# Side-chain choices in a nanobody against an Escherichia coli helix-turn-helix protein

The target was a helix-turn-helix domain-containing protein from Escherichia coli, and the sequence used may represent one domain of it.

Target sequence: MVIPVKYTEKRVELILNALKEGYSLREIAEMPSIGISRQTINDWRHRYPEFNDAITWIQTTNAIDHWETALEQTEKAIRAAHLDGDTKLECAMLMKAAEINIRLGELKLKLRKPGWLENDE

The site was largely helical, combining acidic and hydrophobic side chains with a short, basic loop near the C-terminus. The binder was a nanobody (VHH) of 119 residues.

Starting design: EVQLVESGGGLVQAGGSLRLFCAASGFTFSKDAMAWLRQAPGKRREWVALILTNGATVYAKSVKDRFTISRDNAKNTVSLQMNSLKPEDTAIYFCAKIEYSGGTFDISWGQGTQVTVSS

None of these nanobodies was made or assayed, so all structures and binding effects are computed predictions. Residues are numbered sequentially along each chain, without an antibody numbering scheme.

In the starting model, the binder's second complementarity-determining region (CDR2) lay against the target helix bearing E9, E13 and N17 and reached across to E50. CDR3 covered target D53, T56 and W57 and ran alongside K110, L111 and R112. The framework also took part, meeting target residues that included K20, W57, E68 and W116. Each variant was built from the running best and compared with it.

## CDR3 beside the basic loop

The replacement T104I, in CDR3, was predicted to boost binding greatly. Threonine had rested against target K110 and R112 and formed a hydrogen bond to R112. Isoleucine kept only the packing against R112, while elsewhere binder R45 gained contact with target W116 and binder L52 lost contact with target L16. An arginine has a hydrocarbon stem beneath its charged tip, and a nonpolar neighbor may have suited that stem better than a hydroxyl did. T104I was carried forward.

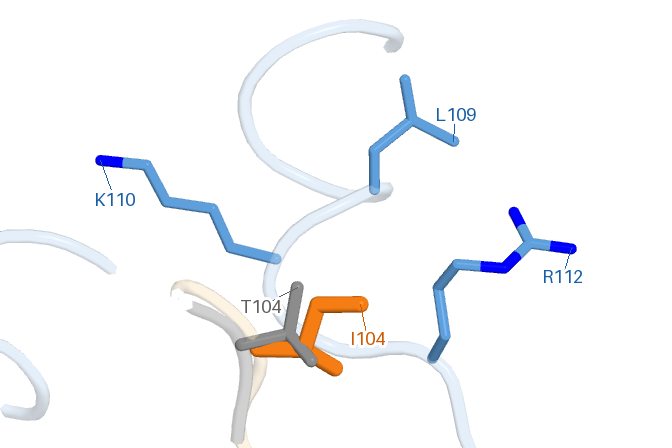
T104I is shown with the old side chain in gray, the new one in orange, and target L109, K110 and R112 in blue. In every panel, a dashed line is a polar contact in that particular model; the text counts only contacts that most of the models share.

Shortening the same side chain with I104V gave a variant expected to be a weaker binder. Valine lay against target K110 instead of R112. Binder R45 lost target W116, and binder Y59 lost a backbone hydrogen bond to target N17. Gains elsewhere, including a salt bridge from binder D106 to target K113, apparently did not compensate. With changes so scattered, the cost could not be assigned to position 104's own contacts alone. Isoleucine stayed.

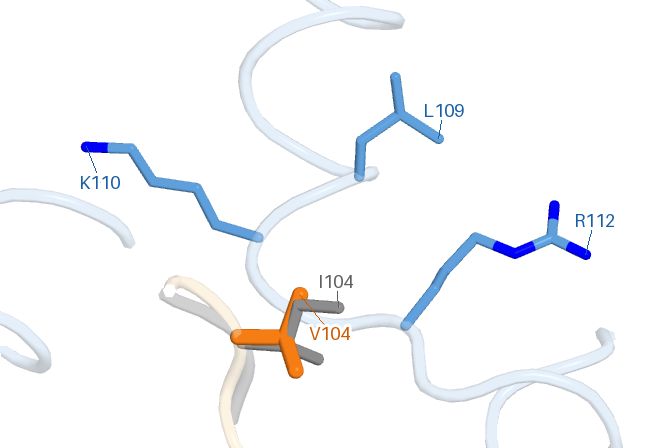
I104V is shown beside target L109, K110 and R112.

## CDR2 and CDR3 along the helices

In CDR2, L52R was predicted to diminish binding sharply. Leucine had fitted against target E50 and A54, but the arginine variant could not be placed reliably on the target, so there were no new contacts to interpret. Although a positive charge might seem a good partner for E50, the space plausibly called for a compact hydrophobic group. Leucine was retained.

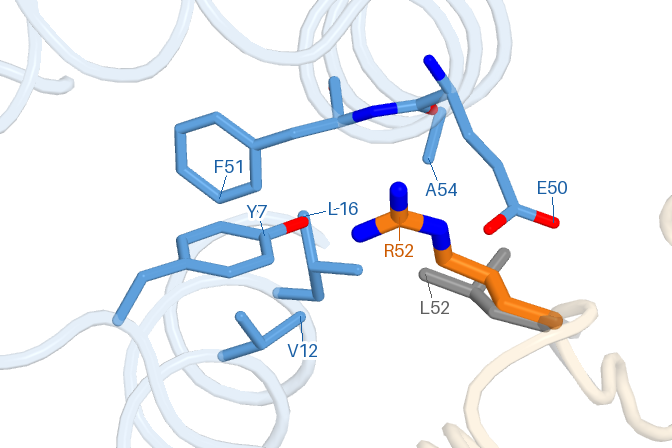
L52R is laid onto the earlier design's pose, among target residues including V12, L16, E50 and A54.

The N54S variant, also altered in CDR2, was expected to be a stronger binder. Asparagine had leaned on target E9, whereas serine only grazed E9 and E50. Across the interface, binder D106 gained packing against target R112, and binder I107 against target L111. The replacement may have let the nanobody settle differently, although the local contacts did not explain the gain. N54S joined T104I in the running best.

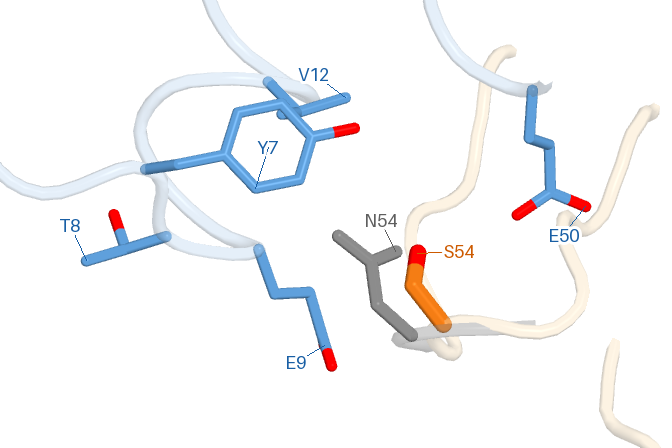
N54S appears with target Y7, T8, E9, V12 and E50.

For F105I, in CDR3, the prediction was greatly diminished binding. Both side chains contacted target T56, W57 and L111, and both residues made backbone-to-backbone hydrogen bonds with target K110 and R112. Binder R44 even gained a salt bridge to target E68. The list of partners therefore did not account for the loss. One inference is that a broad aromatic ring filled this hydrophobic space more completely than a smaller, branched chain could. Phenylalanine was kept.

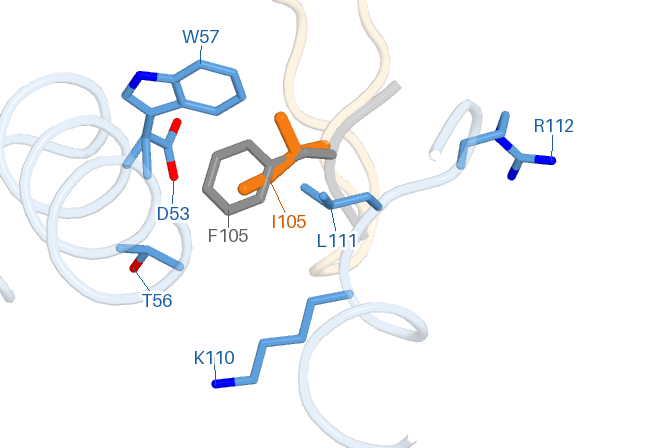
F105I is shown among target D53, T56, W57, K110, L111 and R112.

Back in CDR2, T57N was expected to make a much weaker binder. Asparagine preserved the backbone hydrogen bonds with target E13 and N17 but lost threonine's side-chain hydrogen bond to E13. The salt bridge from binder K64 to target E21 and the packing of binder D106 against target R112 also disappeared, although binder R44 gained a salt bridge to target E68. Threonine's hydroxyl probably met the E13 carboxylate at a distance and angle that an amide could not reproduce. The running best was unchanged.

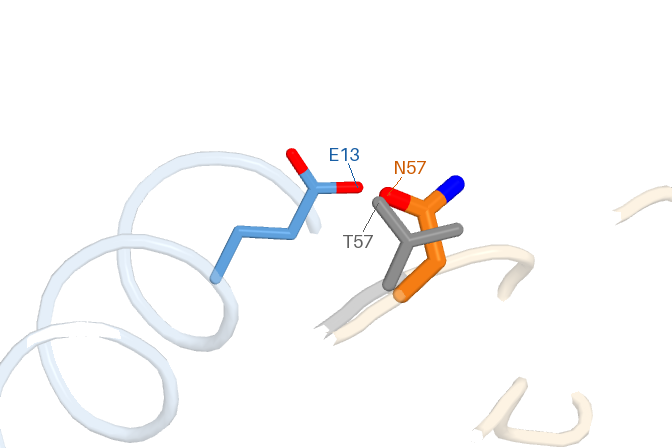
T57N is shown next to target E13.

## The helix bearing E50 and W57

The double replacement A33F/I107V, in CDR1 and CDR3, was predicted to boost binding. Binder A33 had scarcely reached target E50, whereas phenylalanine spread over E50, D53 and A54. At position 107, valine kept isoleucine's contact with target W57 but gave up L111. Binder L50 and V58 also gained contacts with target W57 and I58, respectively. The added coverage of the helix offered a plausible explanation, but this variant did not separate the two replacements. Both were carried forward.

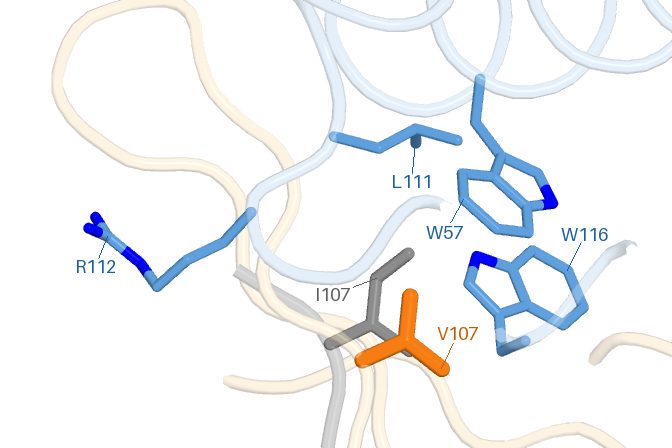
I107V is shown with target W57, L111, R112 and W116.

On this background, L52P was expected to yield a far weaker binder. Leucine had still been in contact with target E50 and A54, and no dependable binding arrangement emerged with proline. Proline has less reach, restricts the backbone and lacks an amide hydrogen, so it may have disturbed CDR2 as well as removing the leucine's fit. The variant was set aside.

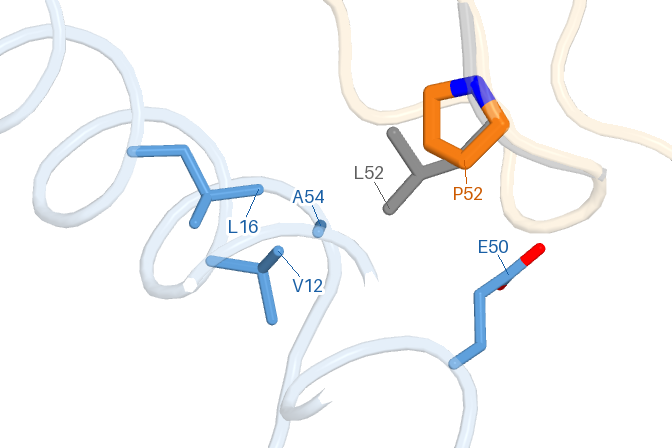
L52P is superimposed on the earlier design's pose beside target V12, L16, E50 and A54.

L52R, now made in the presence of binder F33, S54 and V107, was again predicted to diminish binding severely. Leucine's contacts with target E50 and A54 once more gave way to a complex too uncertain to interpret. The same outcome in two backgrounds suggested that the difficulty lay with arginine at this position, and L52 remained.

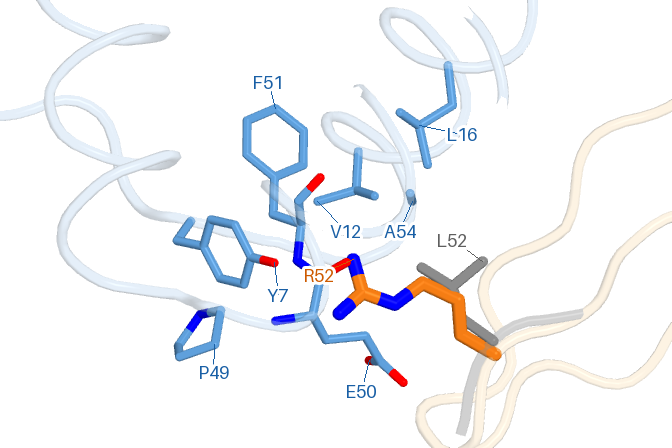
L52R is overlaid on the earlier design's pose, with target residues including L16, P49, E50, F51 and A54.

The CDR2 replacement S54K left predicted binding about the same. Lysine lay against target E9, where serine had only brushed E9 and E50, but it formed no salt bridge. A flexible, probably solvent-exposed charge need not gain much simply by being near acidic residues. The running best kept serine.

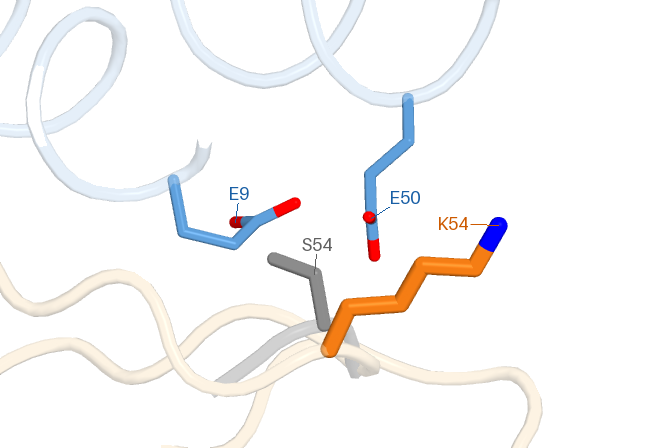
S54K appears alongside target E9 and E50.

Together, the CDR3 replacements I98K/I104S were predicted to diminish binding greatly. At position 98, hydrophobic contact with target W57 was exchanged for packing and a salt bridge with D53. At position 104, isoleucine had covered target L111 and R112, while serine hardly reached R112. Among other shifts, binder F105 lost its backbone hydrogen bond with target K110, binder Y100 lost target D53, and binder F33 gained target W57. The new ion pair apparently could not repay the lost nonpolar packing, though neither replacement could be blamed individually. Both isoleucines stayed.

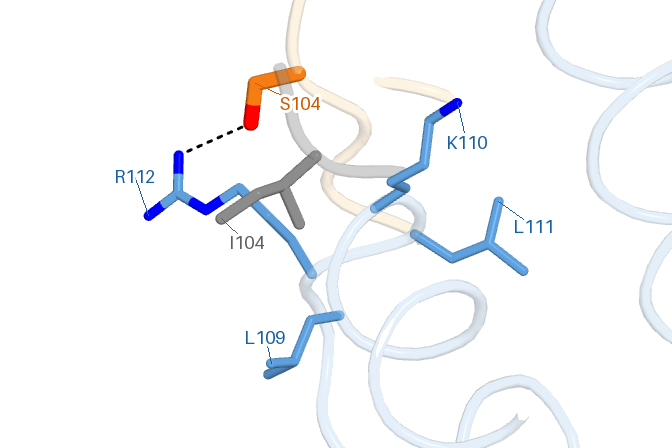
I104S is shown beside target L109, K110, L111 and R112.

With F33V in CDR1, the nanobody was expected to be a much weaker binder. Phenylalanine's contacts with target E50, D53 and A54 shrank to a glancing touch on E50, much as with the original alanine. Because position 33 changed alone, this variant supported the inference that the ring's reach across the helix mattered. F33 was retained.

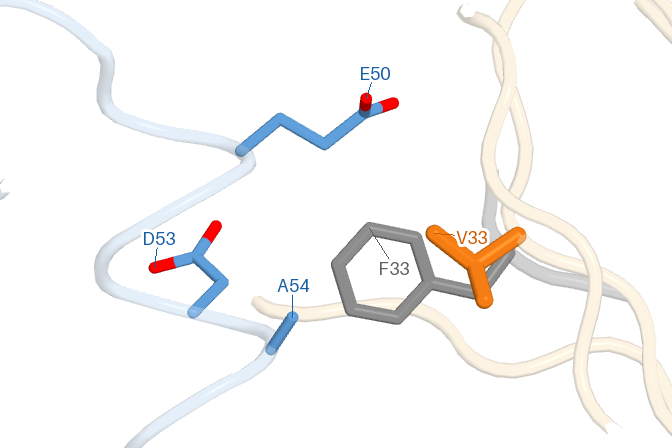
F33V is shown facing target E50, D53 and A54.

## The flanks and center of the site

In CDR3, D106E made no appreciable difference to predicted binding. Glutamate preserved aspartate's packing and salt bridge with target R112 but lost the salt bridge with K113. Binder W109 gained contact with target K113, and binder V58 lost contact with target I58. The flexible basic side chains of this loop seemed able to accommodate either length of acid. Aspartate stayed in the running best.

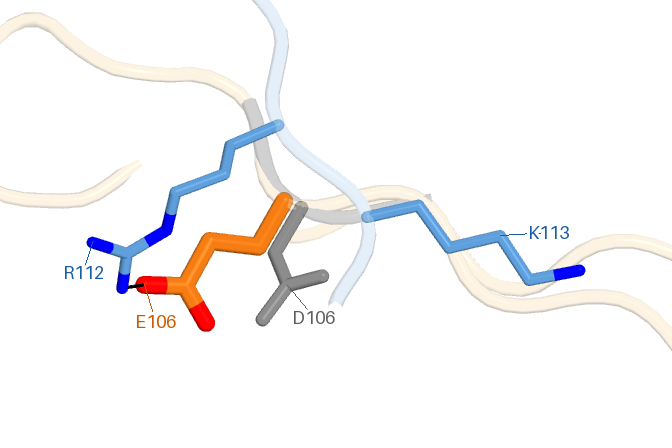
D106E is shown with target R112 and K113.

The CDR2 variant A56Y was expected to be a far weaker binder. Alanine had sat against target E13, whereas tyrosine reached Y7, E9 and V12. Neighboring binder T57 lost its backbone hydrogen bonds with target E13 and N17, and binder L50 lost target W57, while new framework contacts formed elsewhere. The bulky ring probably pushed CDR2 away from the helix, gaining side-chain contact at the expense of close backbone pairing. Alanine was kept.

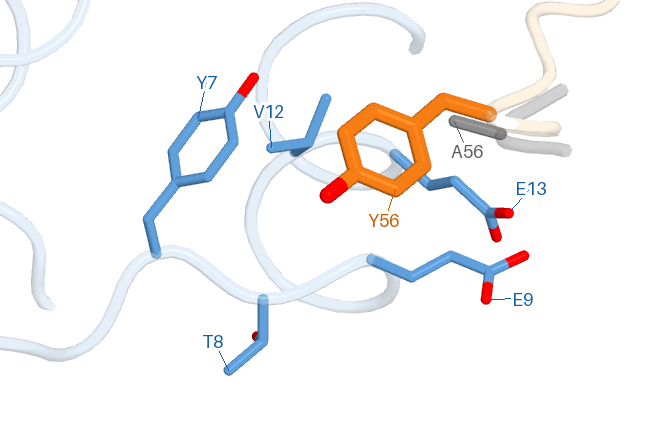
A56Y appears among target Y7, T8, E9, V12 and E13.

When I104V was made in the current running best, predicted binding was essentially unchanged. Valine retained isoleucine's contacts with target L111 and R112 and added K110, while binder V58 lost target I58. In the earlier background, valine had lost R112 and was predicted to diminish binding. The replacements accepted since then may have positioned CDR3 so that the shorter chain sufficed. With no clear gain, I104 remained.

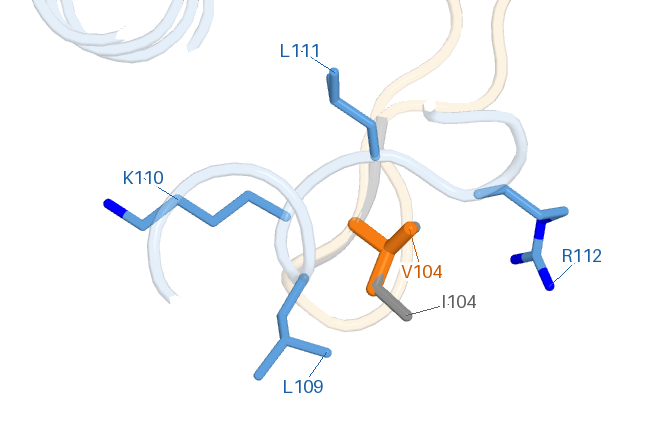
I104V is shown against target L109, K110, L111 and R112.

The pair F33I/F105Y, in CDR1 and CDR3, was predicted to diminish binding. Isoleucine at position 33 kept target E50 but no longer reached D53 or A54, and binder L50 lost target W57. Tyrosine at position 105 preserved phenylalanine's contacts and added hydrogen bonds to the backbone of target D53 and W57. By analogy with F33V, loss of the CDR1 ring was the likelier cost, but the effect of tyrosine alone remained unknown. Neither replacement was adopted.

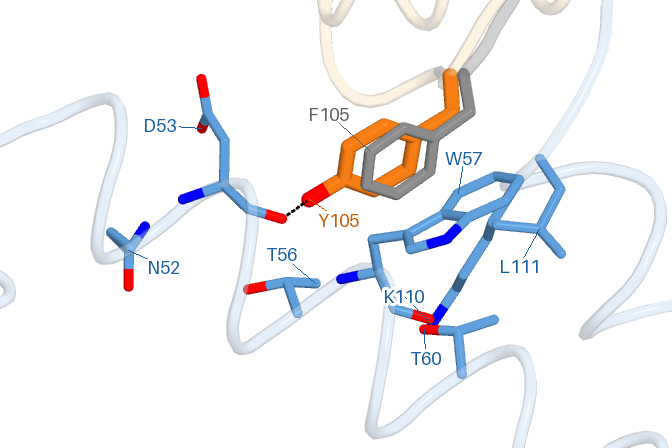
F105Y is shown with target residues including D53, T56, W57, K110 and L111.

A much weaker binder was expected from L52Y in CDR2. Whereas leucine had nestled against target E50 and A54, the tyrosine variant had no trustworthy placement in the complex. Taken with arginine and proline, this suggested that the position depended on leucine's particular size, shape and nonpolar character. Leucine stayed.

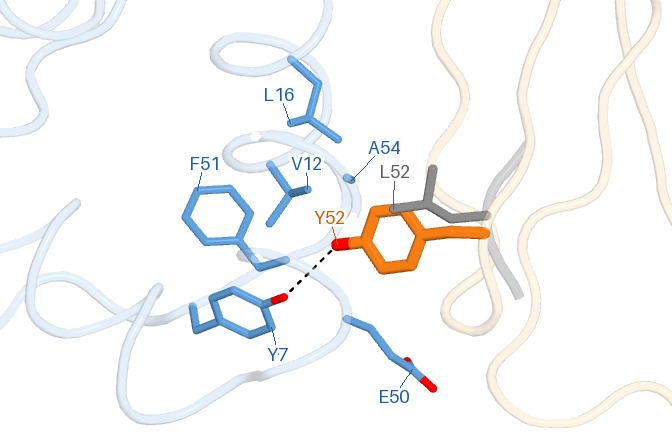
L52Y is shown with target Y7, V12, L16, E50, F51 and A54.

## The interface as a whole

The best design overall was A33F/N54S/T104I/I107V. It was expected to be a far stronger binder than the starting nanobody, and its interface was modelled with confidence.

Final design: EVQLVESGGGLVQAGGSLRLFCAASGFTFSKDFMAWLRQAPGKRREWVALILTSGATVYAKSVKDRFTISRDNAKNTVSLQMNSLKPEDTAIYFCAKIEYSGGIFDVSWGQGTQVTVSS

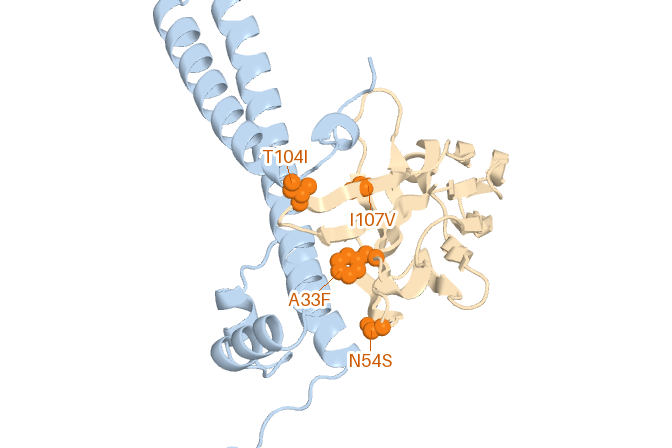
The final complex is shown with the target in pale blue, the binder in pale orange, and the side chains that differ from the start as orange spheres.

Against this target, the predictions favored well-fitted nonpolar coverage of the helix from E50 to W57 and of the L111–R112 loop. In the binder, that meant phenylalanine at positions 33 and 105, leucine at 52, and an aliphatic side chain at 104, where isoleucine was more dependable than valine. Binder W47, L50, I98 and V107 surrounded target W57, and binder L37, R45 and W109 met target W116, although their individual contributions were not isolated.

Beside target E13 and N17, the predictions favored a small residue at binder position 56 and threonine's hydroxyl at 57. There was more freedom at position 54, where serine was preferred to asparagine and lysine did about as well as serine, and at 106, where either acid paired with target R112. The changes to avoid were smaller aliphatic residues at 33 or 105, arginine, proline or tyrosine at 52, a bulky ring at 56, asparagine at 57, and polar replacements at 98 and 104 together. Added salt bridges or hydrogen bonds did not rescue predicted binding in variants that gave up these close fits.